The target is the core-binding (CB) domain-containing protein.

Target sequence: MGIRKRKLTESMKLIVACYSRDQWQQLLATADDSKDLESTWEEWRENVDMWIATLKSAGADITEVSIDVDDFIEYCRIHNLPNNAETRSEYVTRIIRESA

Starting nanobody, numbered sequentially along the chain: QVKLEESGGGLVQAGGSLRLSCAASGSTSTIVTMGWFRQAPGKEREFVADIRLSDGSTYYADSVKGRFTIYRDNYKNTVYLQMNSLKPEDTAVYYCNAASKIFEVIYWGQGTQVTVSS

Nothing here is tested at the bench: every structure and every effect on binding is a model's prediction.

## Variant 1: S100G and E104P

Both swaps sit in the binder's CDR3 loop. S100 makes a backbone hydrogen bond to target S89. E104 hydrogen-bonds to target Y19, packs against R88 and S89, and forms a salt bridge with R88.

With these swaps, the binder is predicted to bind far less tightly than its parent, the best design so far. No reliable bound structure emerges. Proline cannot replace glutamate's charge, and both new residues may disturb the loop's shape.

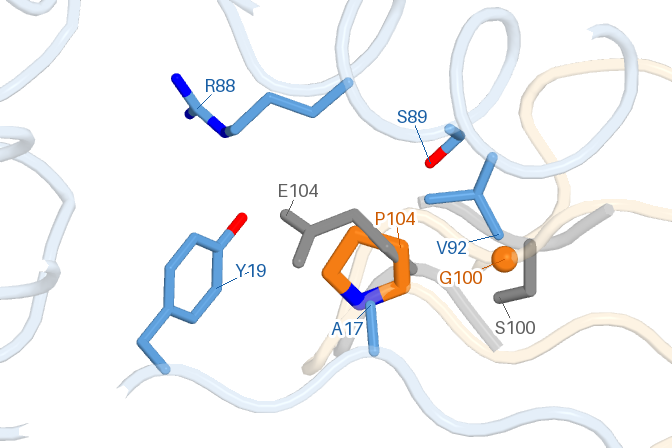
S100G and E104P near target Y19, R88 and S89, with old side chains in gray, new ones in orange and target residues in blue. These views use one predicted model apiece and draw its polar contacts as dashes; the discussion ignores those that don't recur across predictions.

## Variant 2: F103I and Y107W

Two CDR3 aromatics change. F103 lies against target W44, N47, V48 and W51, while Y107 touches L14 and W51.

The predicted consequence is greatly weakened binding, with no convincing placement on the target. Both side chains around target W51 change shape at once, which may spoil the fit, but we can't separate their effects.

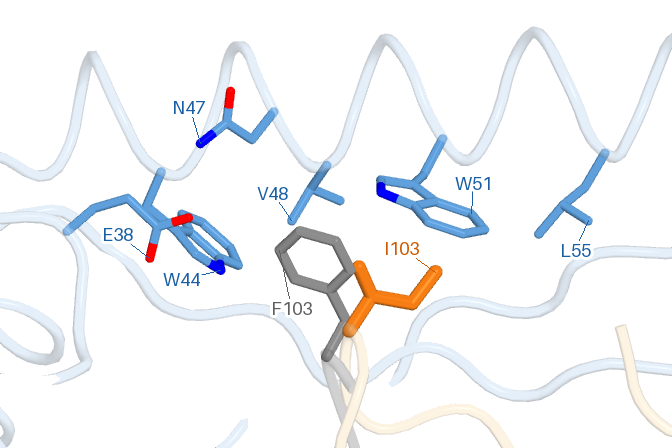
F103I beside target W44, N47, V48 and W51.

## Variant 3: Y107I

This swap changes only the CDR3 tyrosine that rests on target L14 and W51.

With isoleucine there, the binder's hold is expected to loosen sharply, and the model cannot settle on a complex. Being hydrophobic is evidently not enough at this position. A short, branched side chain probably lacks the reach and flat face of tyrosine's ring.

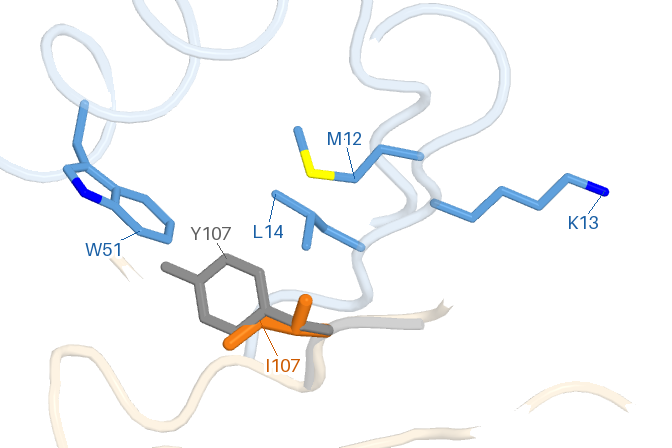
Y107I near target M12, L14 and W51.

## Variant 4: E104D

Binder E104, the partner of target Y19, R88 and S89, becomes one carbon shorter while keeping its negative charge.

The swap is predicted to weaken binding, and it leaves the bound arrangement uncertain. Length seems to matter as well as charge: aspartate may be too short to reach both Y19 and R88.

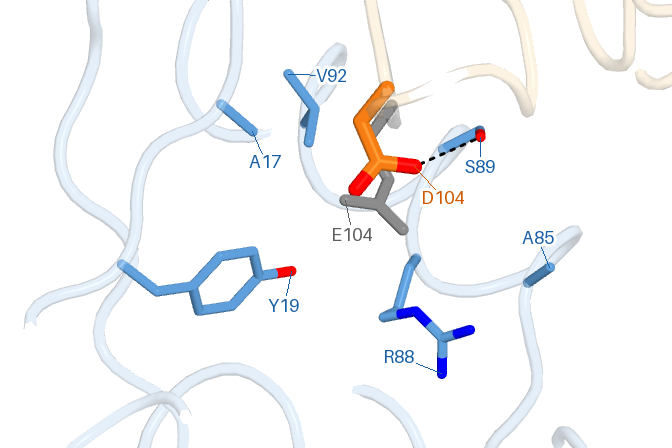
E104D among target Y19, R88 and S89.

## Variant 5: R52V and E104T

R52, in the binder's CDR2, forms a salt bridge with target E90. It changes together with E104, which pairs with target R88.

These swaps make the modelled binder much less sticky, with no dependable docking position. Valine and threonine are short and uncharged, so neither can maintain a salt bridge. Losing both bridges is a plausible cause.

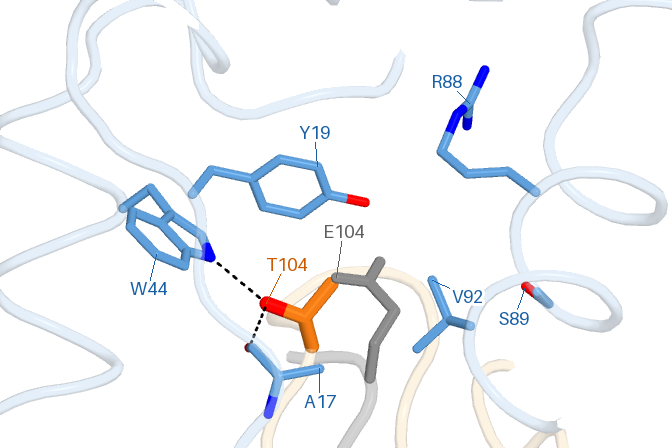
E104T near target Y19, R88 and S89.

## Variant 6: R52K

Here the CDR2 arginine paired with target E90 becomes lysine, the other strongly basic residue.

Here's what R52K does: it raises predicted affinity by a large margin. K52 keeps the bridge to E90, packs against that residue, and adds a bridge to target E86. These glutamates lie one helical turn apart, and lysine's compact charged tip may fit between them better than arginine's broad one. This variant becomes the parent.

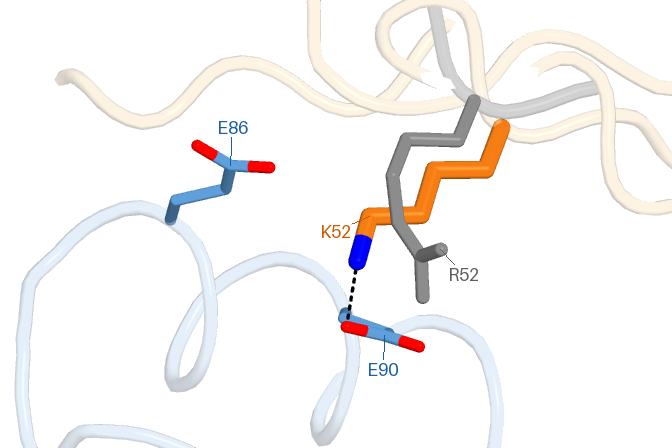
R52K beside target E86 and E90.

## Variant 7: F103G and I106P

In CDR3, F103 covers target W44, N47, V48 and W51. I106 packs on the target's helical V92 and I96, and its backbone hydrogen-bonds to that of I15, in a target strand.

With this pair, the binder appears in the model to bind much less tightly, and no trustworthy complex forms. Glycine removes the ring entirely, while proline has no backbone NH and suits strand pairing poorly. Either could be responsible.

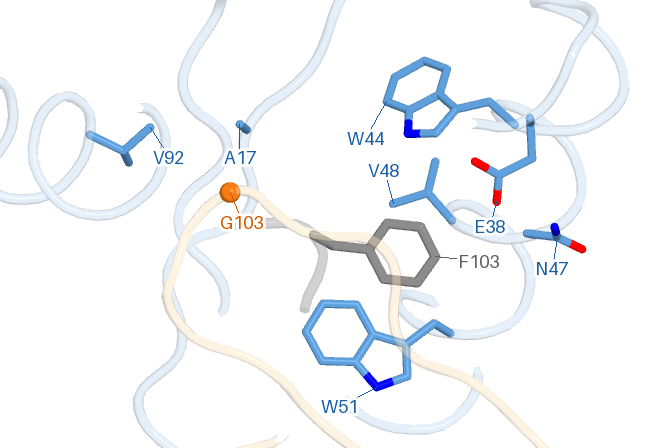
F103G near target W44, V48 and W51.

## Variant 8: F103H and V105A

Binder F103 again starts against target W44, N47, V48 and W51. Its CDR3 neighbor V105 touches L14 and V16 on the target strand.

The computed consequence is strengthened binding. H103 keeps only V48 and W51, and A105 now touches W51 in place of the strand. Fewer contacts don't explain a gain, though smaller side chains might let the loop settle more comfortably. Both swaps join R52K in the parent.

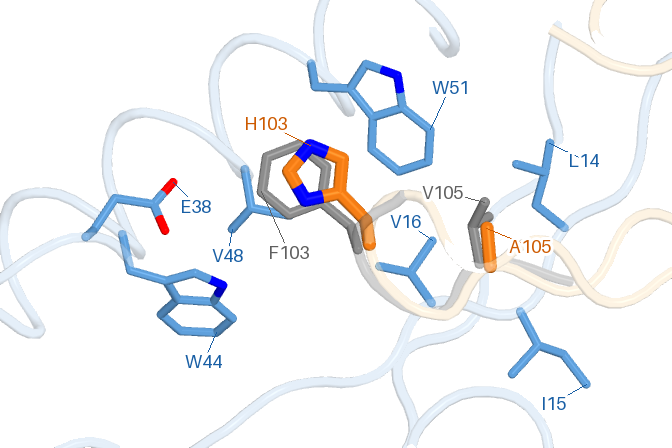
F103H and V105A near target L14, V16, V48 and W51.

## Variant 9: K101P and I106L

In CDR3, K101 packs against target A85. I106 touches target V92 and I96 and pairs with the backbone of I15.

Given these swaps, the binder's predicted hold loosens greatly, and its position becomes unclear. Proline may force an awkward bend next to binder S100, which hydrogen-bonds to the target. Leucine looks like the milder change, but it isn't tested alone.

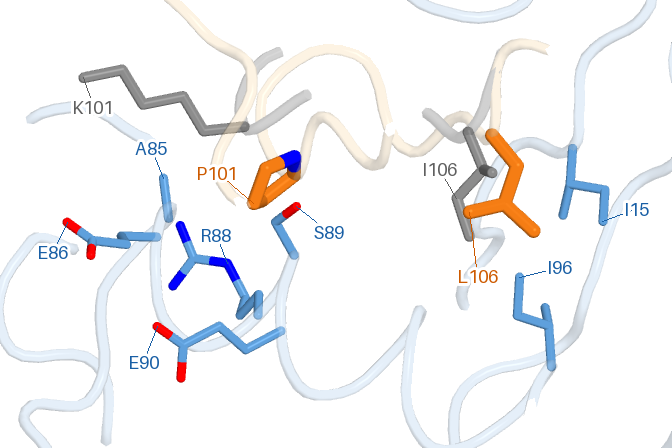
K101P and I106L, laid onto the parent's pose, near target I15, A85 and I96.

## Variant 10: S100P and Y107R

Binder S100 supplies the backbone hydrogen bond to target S89. In the current parent, Y107 rests on target M12 and L14.

The pair is predicted to weaken binding severely, without yielding a credible complex. Proline restricts the backbone where it meets the target helix, and arginine brings a charge to two greasy residues. Both are plausible liabilities.

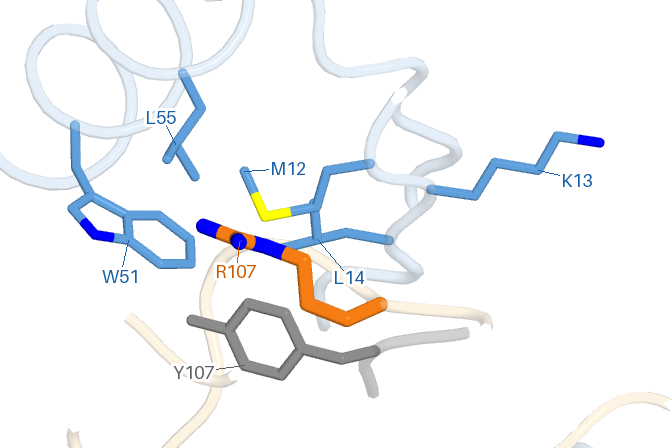
Y107R, laid onto the parent's pose, near target M12, K13 and L14.

## Variant 11: Y59E and I106R

Y59, in CDR2, packs against target R97. I106, in CDR3, lies on target V92 and I96 while pairing with I15.

The swaps leave the binder far less sticky in the model, with no well-defined binding mode. Glutamate could in principle pair with R97, but binder D50 already fills that role. Losing the tyrosine ring, or pushing arginine into a hydrophobic patch, may account for the drop.

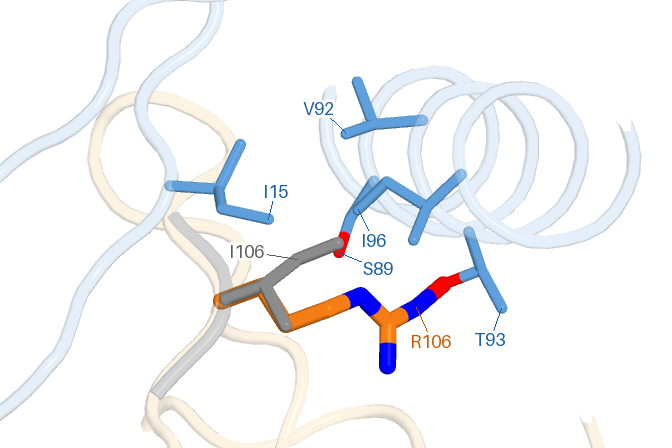
I106R near target I15, V92 and I96.

## Variant 12: T33N and H103F

T33, in CDR1, only grazes target E90 and T93. H103, which touches target V48 and W51, returns to phenylalanine.

Here's what the pair does: it lowers predicted affinity steeply. F103 regains target W44 and N47, binder I102 picks up W51, and N33 still just brushes E90 and T93. Binder V32 loses its contact with E90. These changes don't explain so large a fall, and they show that touching more of the target need not improve a design.

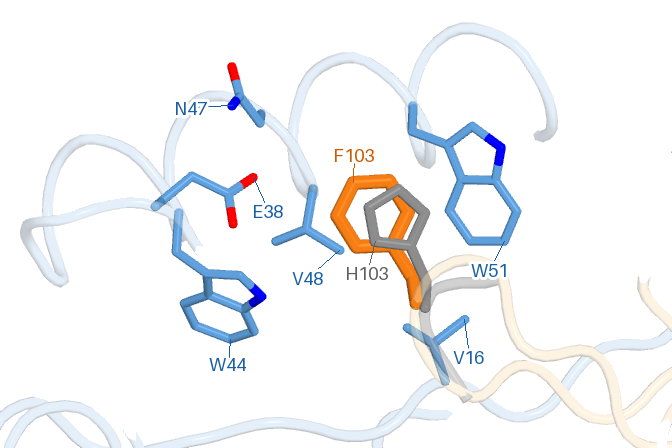
H103F beside target W44, N47, V48 and W51.

## Variant 13: A105N and Y107S

Two CDR3 residues become polar. A105 touches target W51, and Y107 lies on target M12 and L14.

With both swaps, the binder is predicted to bind far less tightly. It docks differently, with N105 only skimming target D36 and S107 making no lasting contact. Small polar side chains probably offer too little to the hydrophobic surface that anchors the parent's loop.

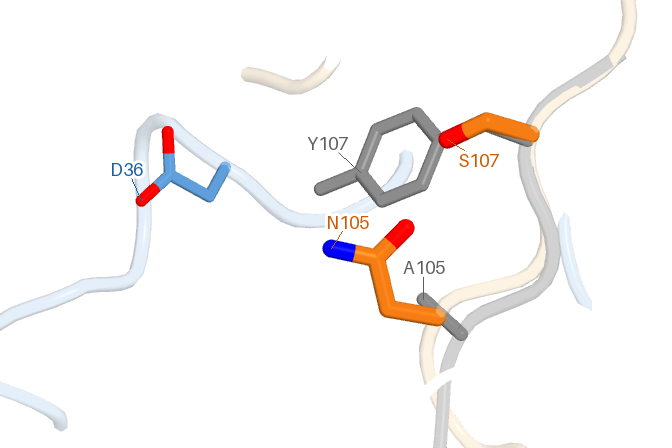
A105N and Y107S near target D36, with the parent laid onto the variant's pose.

## Variant 14: K52Q and S54N

Both swaps are in CDR2. In this parent, K52 packs on target E90 and forms a salt bridge with it, while S54 lightly brushes E86.

The modelled consequence is weakened binding. The binder shifts to another pose, and neither new residue holds a steady contact. Glutamine is nearly as long as lysine but neutral, so the lost charge is a likely cause, although S54N may contribute.

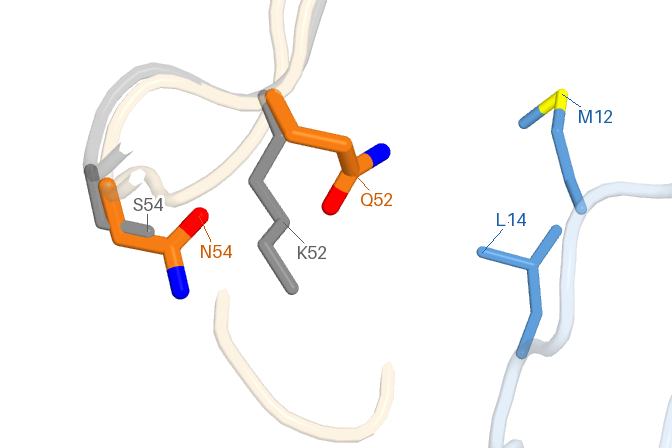
K52Q and S54N, with the parent laid onto the variant's pose and target M12 and L14 drawn.

## Variant 15: V32H and A105M

V32, in CDR1, nestles against target E86, S89 and E90. A105, in CDR3, sits against target W51.

With these larger residues present, the binder's hold is expected to loosen dramatically, and no reliable complex appears. Either site may simply lack room for the extra bulk.

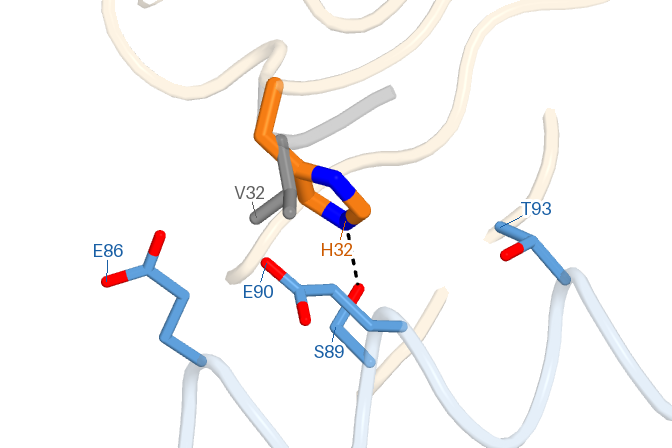
V32H near target E86, S89, E90 and T93.

## Variant 16: I31L and I106Y

I31, in CDR1, has no consistent contact with the target. I106 packs on target V92 and I96 and hydrogen-bonds to the backbone of I15.

This pair is predicted to strengthen binding. Y106 keeps the backbone bond and packs against I15, T93 and I96, while L31 stays out of contact. Binder T33 gains a hydrogen bond to target T93, D50 now packs on R97, and K101 on E86. In exchange, binder E104 loses its packing on V92, and W108 on I15.

The tyrosine ring, spanning the target's strand and helix, is the likelier source of the gain, but an indirect effect of L31 can't be excluded. Both swaps are kept.

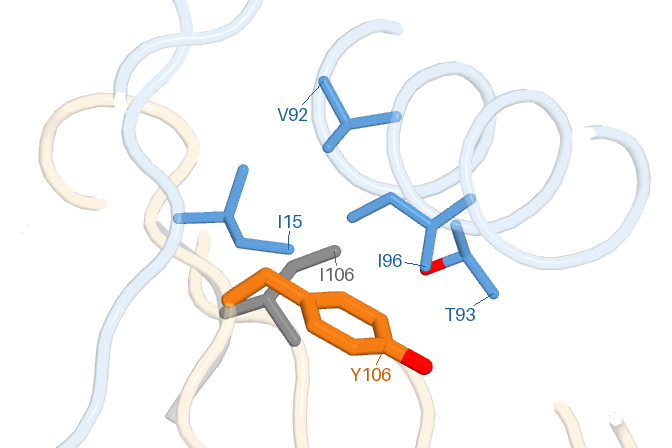
I106Y among target I15, V92, T93 and I96.

## What the predictions favor

Variant 16 is the best design overall. It carries I31L, R52K, F103H, V105A and I106Y, has a confidently modelled interface, and is predicted to bind far better than the starting nanobody.

Final sequence: QVKLEESGGGLVQAGGSLRLSCAASGSTSTLVTMGWFRQAPGKEREFVADIKLSDGSTYYADSVKGRFTIYRDNYKNTVYLQMNSLKPEDTAVYYCNAASKIHEAYYWGQGTQVTVSS

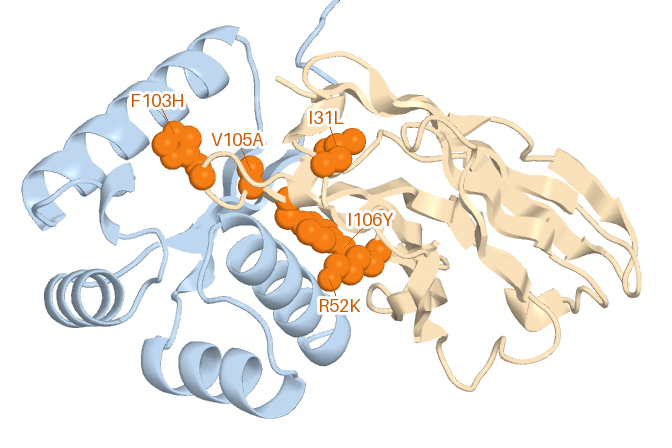
The final complex, with the target in pale blue, the binder in pale orange and the side chains that differ from the start as orange spheres.

The predictions favor a CDR3 that lies between the target's strand and helices, with the backbones of binder residues 106 and 108 bonded to target I15 and K13. Tyrosine suits position 106, against target I15, T93 and I96, and position 107, against M12 and L14. Near target W51, the preferred combination is histidine at 103 with a small alanine at 105.

Along the target helix, they favor charges with the right reach: glutamate at binder 104 for R88 and Y19, and lysine at 52 for E90. Binder V32 packs on this helix too, while D50, F47 and Y59 surround target R97, although none of these is tested alone.

The clearest things to avoid are shortening E104 and replacing Y107 with isoleucine. Paired swaps also argue, less directly, against proline or glycine in CDR3, neutral residues at 52, extra bulk at 32 or 105, and charged or small polar side chains on the hydrophobic patches under 106 and 107.